Q: The target is a PTS system fructose subfamily transporter subunit IIA from Lactobacillaceae, possibly one domain of it: MKRAFLVITHGDMGVETVKSMELLMGPQENVKALGLHPGESVDDLRTKVYDILQANEADYDETVLLVDLLGGSPSNVSLSTLAKYHDMKIVTGLSLPLLVNILNFSEAEDNTEKLITDSIGVATEGMKLIDKNFLHQS

The starting design is an 89-residue minibinder: SAMHVIRKYLNYVRVVVRQIREGLRRMVRNGDLTPAQARRLYPNIIRLQFDPQFKQARYLLRPQARKEGRSARELIRIFDRRAARIINN

Here is the predicted structure of the unmutated complex.
């Protein structure tokens, strides 16, 4: 399975998350990010999203969407893609561990739902409270 | 291929392990930790950071082995040995 990924967030969060991922994994040609900033047109964001999805059809079997929050303009643009694309998958709650895990295992798992569901599980399991007791464990 | 996935993921692991080691060394130099505390903390950090990911990786290698006509047990052994080399070096 050859996948592309499109990250869509409020502000620069998505762009910066991709930059942070590239510090750990190197450049990833199949990953793009778009942000919506104060005063920017939601219609312009929508146009950019659909242009990328259409362009990706030439080189990729699918595009997976990752968004910061469910609700708000980035996610609403993403949700609109479900009406147009039969097998579209959207992942909410973008984080660096989530993005990295999806990218590391995307080529090994052809089932997109399983890839996403397992990666959400790994990312959430990796969210830990660390306090002074951590220093005393053996 | 399964081997490509193993190499790609373990390259990422190598980068993260390097950063963990550098962080612990700096804490010892600065007096934040004793060397003994750092030695105990390192495997705890490694488990917290990687255990869920290693579990997922091993699980994925089984169907990949079947697709390629290879032994899943052998691929998992290669993965575990190479991961251990990174962690224990």
């Amino acid at each position: 399975m050859k996948r592309a990924f499109l990250v869509i967030t409020h502000g620069d969060m998505g762009v910066e998350t991709v930059k942070s991922m590239e510090l750990l994994m190197g450049p990833q040609e199949n990953v793009k990010a778009l942000g919506l900033h104060p005063g920017e047109s939601v219609d312009d964001l929508r146009t950019k999203v659909y242009d990328i999805l259409q362009a990706n059809e030439a080189d990729y079997d699918e595009t997976v969407l990752l968004v910061d929050l469910l609700g708000g303009s980035p996610s609403n643009v993403s949700l609109s893609t479900l009406a147009k694309y039969h097998d579209m998958k959207i992942v909410t709650g973008l984080s660096l561990p989530l993005l990295v895990n999806i990218l590391n295992f995307s080529e090994a798992e052809d089932n997109t739902e399983k890839l996403i569901t397992d990666s959400i599980g790994v990312a959430t399991e990796g969210m830990k409270l660390i306090d002074k007791n951590f220093l005393h464990q053996s | 291929s399964a081997m490509h996935v193993i190499r790609k993921y373990l390259n990422y692991v190598r980068v993260v392990v390097r950063q963990i080691r550098e962080g612990l060394r700096r804490m010892v130099r600065n007096g934040d930790l004793t060397p003994a505390q750092a030695r105990r903390l390192y495997p705890n950090i490694i488990r917290l950071q990687f255990d869920p990911q290693f579990k997922q990786a091993r699980y994925l290698l089984r169907p990949q082995a079947r697709k390629e006509g290879r032994s899943a047990r052998e691929l998992i052994r290669i993965f575990d040995r190479r991961a251990a080399r990174i962690i224990n070096n």

Where do they meet?

A: Binder helix 1 lies against target Leu24, Val100, Asn104, Phe105, Glu107 and Ala108. Helix 2 runs from target Phe134 and Leu135, past Val122 and Phe105, to Glu109 and Asp110. The site mixes hydrophobic patches with acidic side chains. All these structures are model-generated, and every effect on binding is computed from them rather than measured.

Q: The first round makes R40L, P52N and Q56D in helix 2. Arg40 grazes target Gln137, and Pro52 rests on target Val122 and Glu125. Gln56 hydrogen-bonds to target Asn101 and lies against Phe105 and Val122. What happens?

A: The variant is predicted to bind far worse than the start, which remains the incumbent, or best design so far. No reliable pose emerges. A short, charged aspartate may suit that hydrophobic patch poorly, but the mutations cannot be separated.

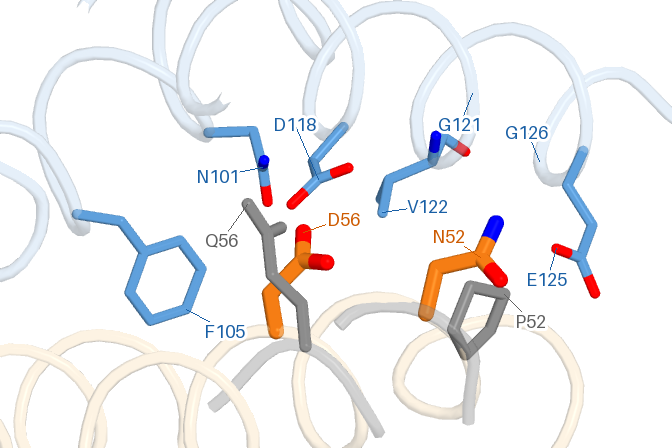
Q56D and P52N are laid onto the earlier pose near target Asn101, Phe105, Val122 and Glu125, with old side chains gray, new ones orange and target residues blue. These views use one predicted model apiece and draw its polar contacts as dashes; only those that persist from model to model count as bonds in the text.

Q: What about K8E, V16I and Q56E? In helix 1, Lys8 brushes target residues including Glu107, and Val16 just reaches target Leu24.

A: Predicted binding is far worse, with no dependable placement. The added negative charges plausibly conflict with the acidic surface.

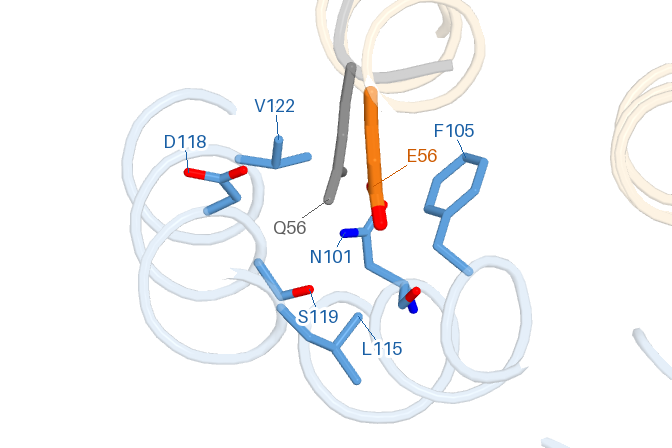
Q56E is laid onto the earlier pose near target Asn101, Phe105, Asp118 and Val122.

Q: Val5, in helix 1, sits against target Ala108. How does V5R fare?

A: It is predicted to bind about as well, so the incumbent stays. Arg5 keeps that contact and hydrogen-bonds to the backbone of target Glu107, which gains a salt bridge with binder Lys8. Perhaps offsetting this, binder His4 loses its hydrogen bond to Glu107, and binder Lys67 its salt bridge to target Asp110.

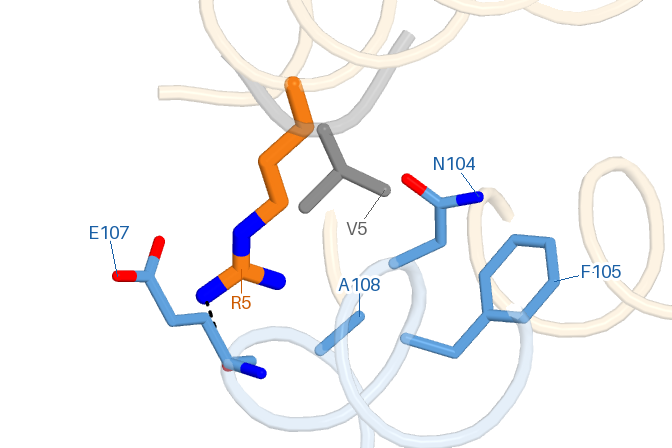
V5R is shown beside target Glu107 and Ala108.

Q: Tyr9, also in helix 1, lies against target Asn104 and Phe105. What if Y9L accompanies Q56D?

A: The pair is predicted to bind far worse, and its pose is uncertain. Every variant with an acid at binder position 56 has now fared badly, although losing the Tyr9 ring could also matter.

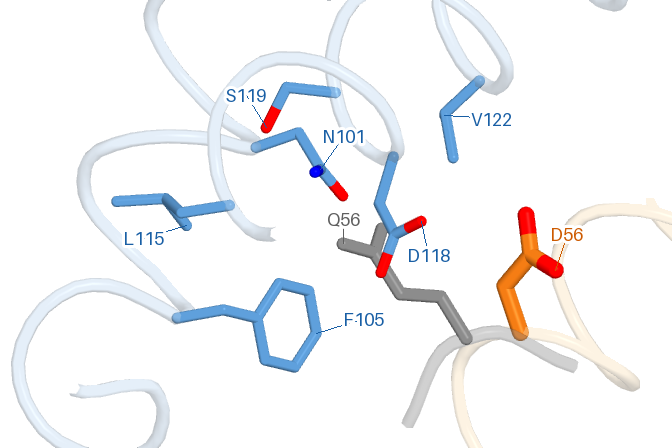
Q56D is shown among target Asn101, Phe105, Asp118 and Val122.

Q: R40A and K67E replace the helix 2 residues that skim target Gln137 and pair with target Asp110. What follows?

A: Predicted binding hardly moves, and neither is kept. Neither new residue holds a steady contact, while binder Lys8 gains its bridge to target Glu107. The Lys67 bridge seems dispensable, or at least replaceable.

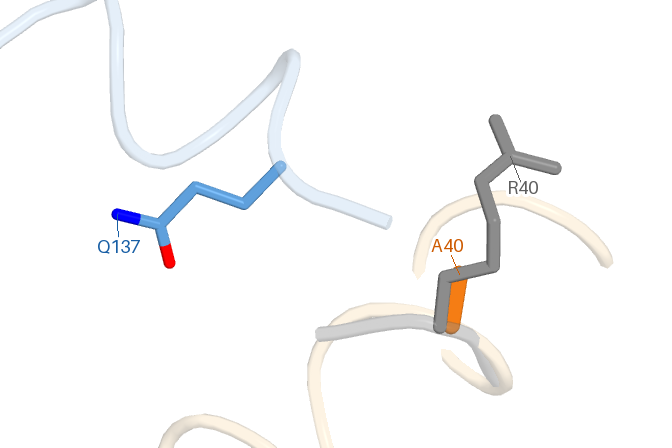
R40A is shown near target Gln137.

Q: Next come L33I, L60E and Q64E. Loop residue Leu33 grazes target Leu135. In helix 2, Leu60 rests on target Phe105 and Glu109, and Gln64 brushes target Ala108.

A: This design is predicted to bind far worse and has no trustworthy pose. Glutamates beside target Glu107 and Glu109 could be repelled, and replacing Leu60 likely sacrifices hydrophobic contact.

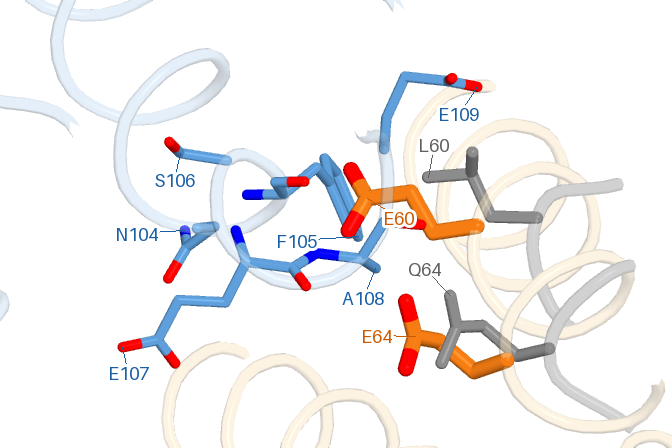
L60E and Q64E are laid onto the earlier pose near target Phe105, Glu107, Ala108 and Glu109.

Q: And I45V, Q53Y and L60F, all in helix 2? Ile45 meets target Phe134, while Gln53 lightly touches target Asn101, Phe105 and Val122.

A: Far worse binding is predicted, without a reliable structure to explain it. Valine might leave a gap, or the new rings might crowd target Phe105.

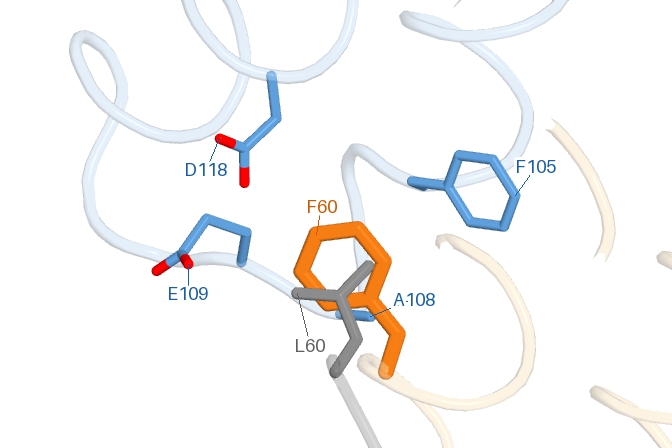
L60F is shown with target Phe105, Ala108, Glu109 and Asp118.

Q: Tyr12, in helix 1, covers target Leu24 and Val100. What does Y12W do alone?

A: It is predicted to bind worse, with no clear placement. Tryptophan may be too bulky for this spot.

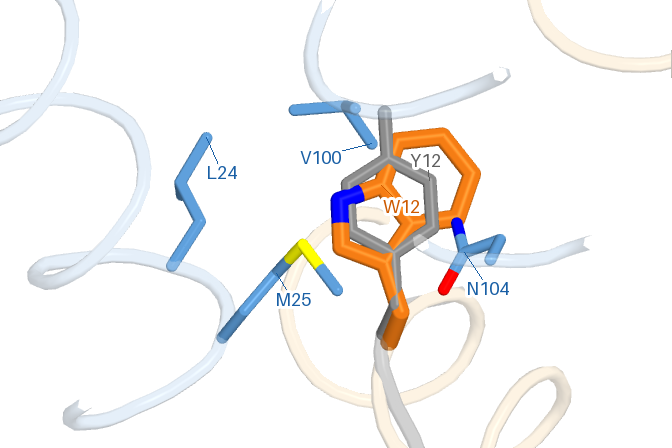
Y12W is shown beside target Leu24, Met25, Val100 and Asn104.

Q: Y9F removes the hydroxyl from the ring against target Asn104 and Phe105, and K67H replaces the partner of target Asp110. What is their effect?

A: Predicted binding is essentially unchanged, so the start stays. Phe9 keeps the same packing, His67 has no lasting contact, and binder Lys8 bridges to target Glu107. The hydroxyl appears unnecessary.

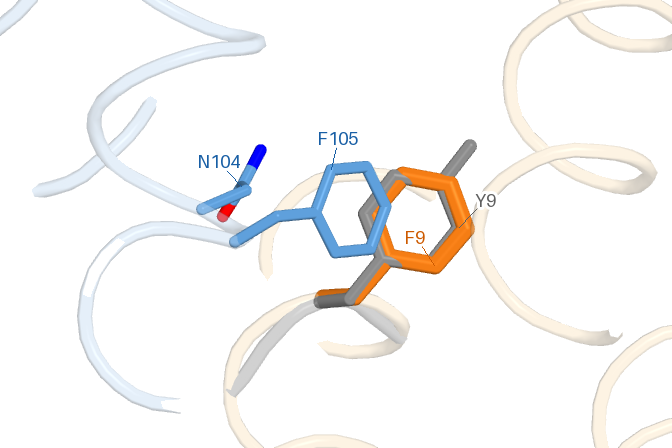
Y9F is shown against target Asn104 and Phe105.

Q: And Y9W, at that same contact?

A: That variant is predicted to bind worse, and its pose is unresolved. Since phenylalanine is tolerated, the space probably fits a single ring better than a fused pair.

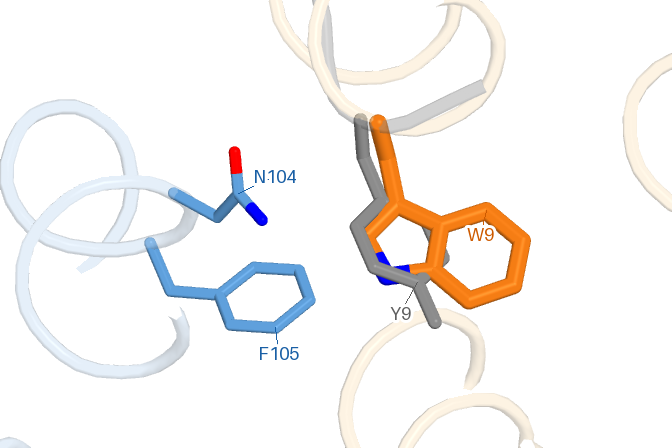
Y9W is shown against target Asn104 and Phe105.

Q: Val15, in helix 1, leans on target Leu24. What about V15Q?

A: The prediction is about level, and it is not kept. Gln15 only skims Leu24, while binder Gln53 settles against target Val122. The valine's contact may contribute little.

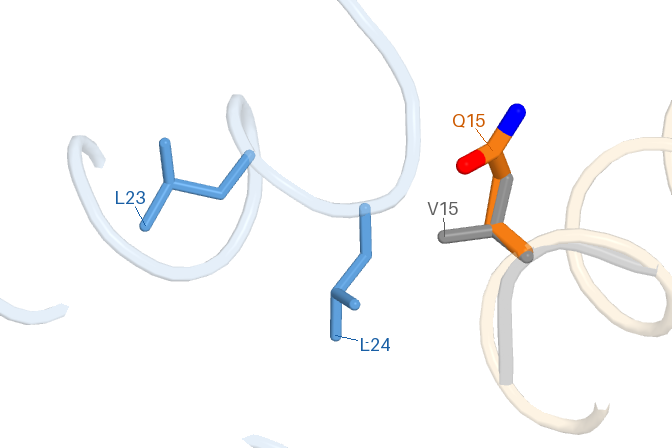
V15Q is shown near target Leu23 and Leu24.

Q: L60Y changes the leucine lying on target Phe105 and Glu109. How does it compare?

A: It is predicted to bind better and becomes the incumbent. Tyr60 keeps those contacts, adds target Ala108 and Asp118, and hydrogen-bonds to Asp118. Binder Lys8 also bridges to target Glu107. Tyrosine likely suits this boundary because its ring covers hydrophobic surface while its hydroxyl reaches an acid. The earlier phenylalanine lacks that hydroxyl, but its companion mutations prevent a clean comparison.

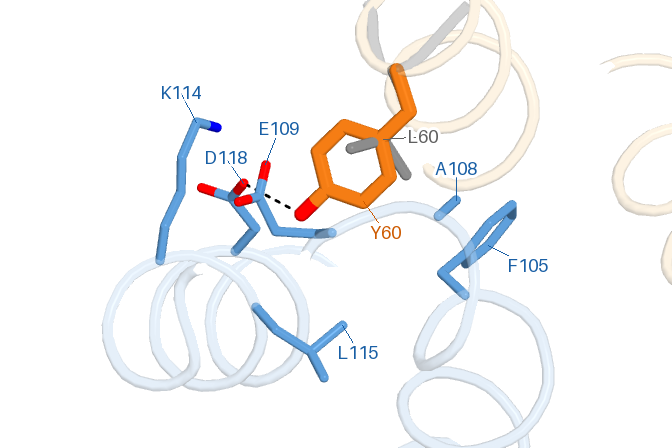
L60Y is shown with target Phe105, Ala108, Glu109 and Asp118.

Q: On that design come P52A, where proline meets target Val122 and Glu125, and Q64L, where glutamine grazes target Ala108. What results?

A: Together they are predicted to bind better, and both carry forward. Ala52 keeps the proline's contacts, Leu64 rests against target Ala108, and binder Gln53 meets target Val122. Removing proline may regularize helix 2, and leucine may improve hydrophobic packing. Either could be responsible.

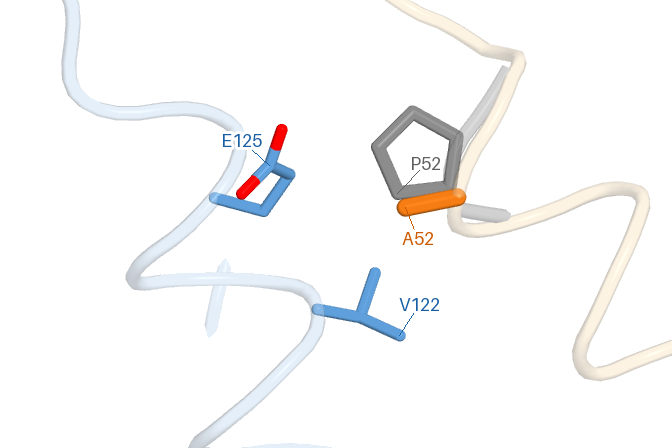
P52A is shown beside target Val122 and Glu125.

Q: The next round combines H4R, L41A and Y60L. His4, in helix 1, hydrogen-bonds to target Glu107. In helix 2, Leu41 covers target Phe134 and Leu135, and Tyr60 bonds to target Asp118.

A: The combination is predicted to bind worse and is dropped. Arg4 forms a salt bridge with Glu107, but Ala41 makes no steady contact and Leu60 misses Asp118. The binder's Lys8 bridge and Leu64 packing also disappear. These losses apparently outweigh the new charge pair.

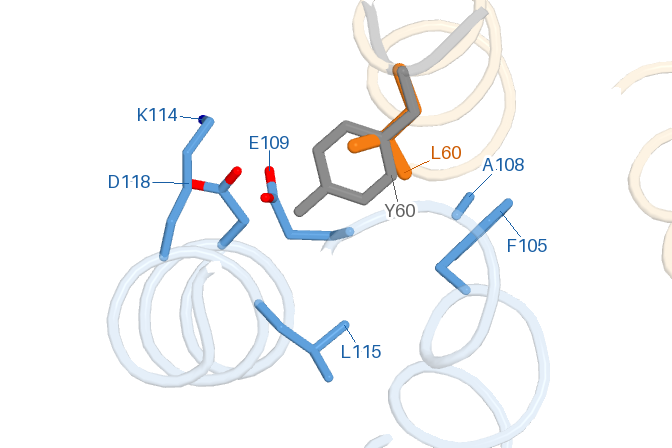
Y60L is shown with target Phe105, Ala108, Glu109 and Asp118.

Q: Tyr59, in helix 2, touches target Lys114 in the starting design but has no steady partner in the incumbent. What does Y59R do?

A: It is predicted to bind much the same and is set aside. Arg59 sits near the like charge of Lys114, which may cancel any attraction to nearby acids.

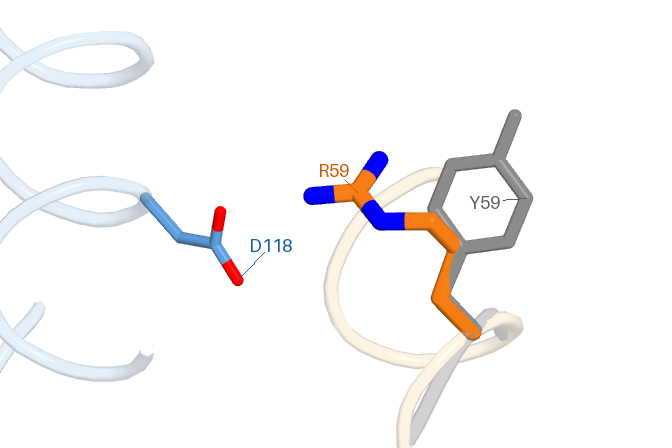
Y59R is shown near target Asp118.

Q: Suppose Y59R comes with L33S and Q56M. Leu33 still grazes target Leu135, and Gln56 still bonds to target Asn101 while lying on Phe105 and Val122.

A: This version is predicted to bind better, making it the incumbent. Met56 gives up the hydrogen bond and nestles against target Phe105, Asp118 and Val122. Arg59 just reaches Asp118, and Ser33 has no stable contact. A flexible, nonpolar methionine on this patch is a plausible cause, especially as Y59R alone is neutral, but no variant isolates it.

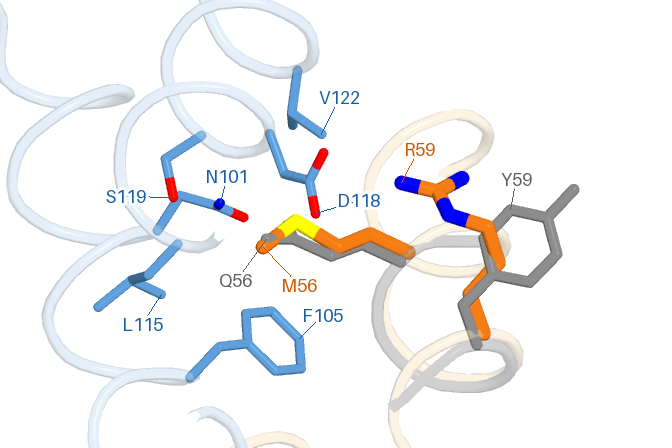
Q56M and Y59R are shown near target Asn101, Phe105, Asp118 and Val122.

Q: What of Y12A, I45K and Y60M? Tyr12 now contacts target Leu24, Val100 and Asn104, Ile45 meets target Phe134, and Tyr60 spans target Phe105 and Asp118.

A: The design is predicted to bind far worse, with no credible pose, so the incumbent holds. Removing both rings and placing a charge against Phe134 could weaken several parts of the interface at once.

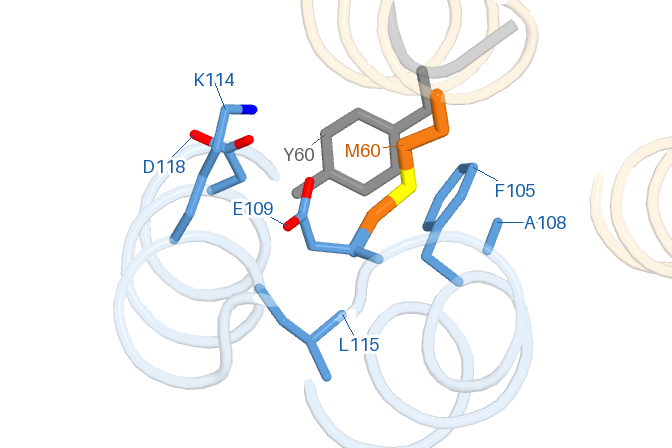
Y60M is shown with target Phe105, Ala108, Glu109 and Asp118.

Q: In helix 2, Asn44 rests on target Phe134 and Ala57 on target Phe105. How do N44T and A57L fare?

A: Predicted binding is about equal, and neither is adopted. Both new residues keep the same partners, while binder Gln53 loses its packing against target Val122. The extra bulk seems to bring no net benefit.

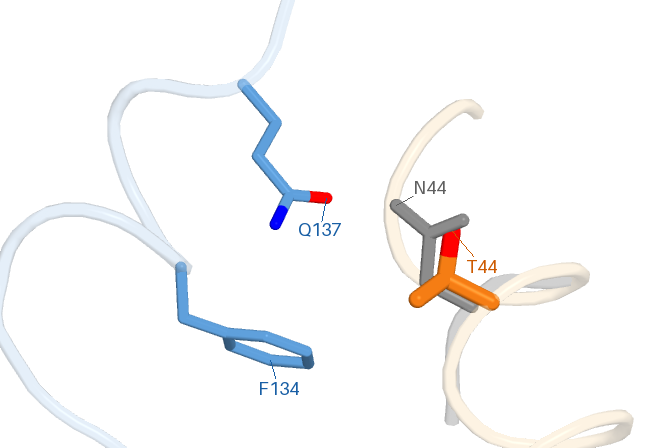
N44T, made alongside A57L, is shown near target Phe134 and Gln137.

Q: And N44T alone, at that Phe134 contact?

A: It is predicted to bind neither better nor worse, so the incumbent stays. Thr44 still lies against target Phe134, suggesting that either small polar residue serves.

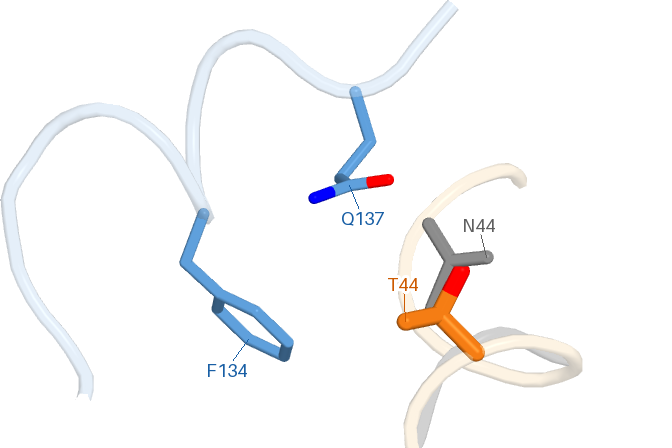
N44T is shown near target Phe134 and Gln137.

Q: Which design is best overall?

A: The one carrying L33S, P52A, Q56M, Y59R, L60Y and Q64L. It is predicted to bind far better than the start, with a confidently modelled interface. Its sequence is: SAMHVIRKYLNYVRVVVRQIREGLRRMVRNGDSTPAQARRLYPNIIRLQFDAQFKMARRYLRPLARKEGRSARELIRIFDRRAARIINN

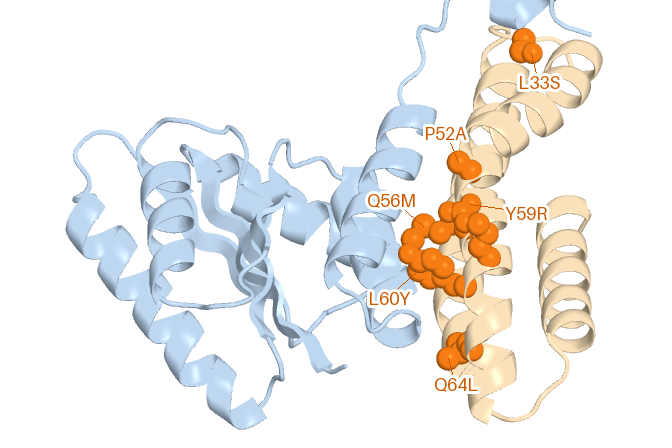
The final complex is shown with the target pale blue, the binder pale orange and the side chains that differ from the start as orange spheres.

Q: What does this target want from a binder?

A: The predictions favor hydrophobic coverage around target Phe105, Ala108 and Val122. The clearest case is tyrosine at binder position 60, which also hydrogen-bonds to target Asp118. Binder Met56, Ala52 and Leu64 fit the pattern, though each is supported only in combination. Helix 1 appears to need single aromatic rings, with tyrosine or phenylalanine at position 9 and tyrosine at 12. Binder Leu41 and Ile45 seem worth keeping against target Phe134, while positions 5, 15, 40, 44, 57, 59 and 67 tolerate some change.

The predictions argue against tryptophan at binder positions 9 and 12. Less directly, they disfavor acids at 56, 60 and 64, and giving up packing for an extra salt bridge.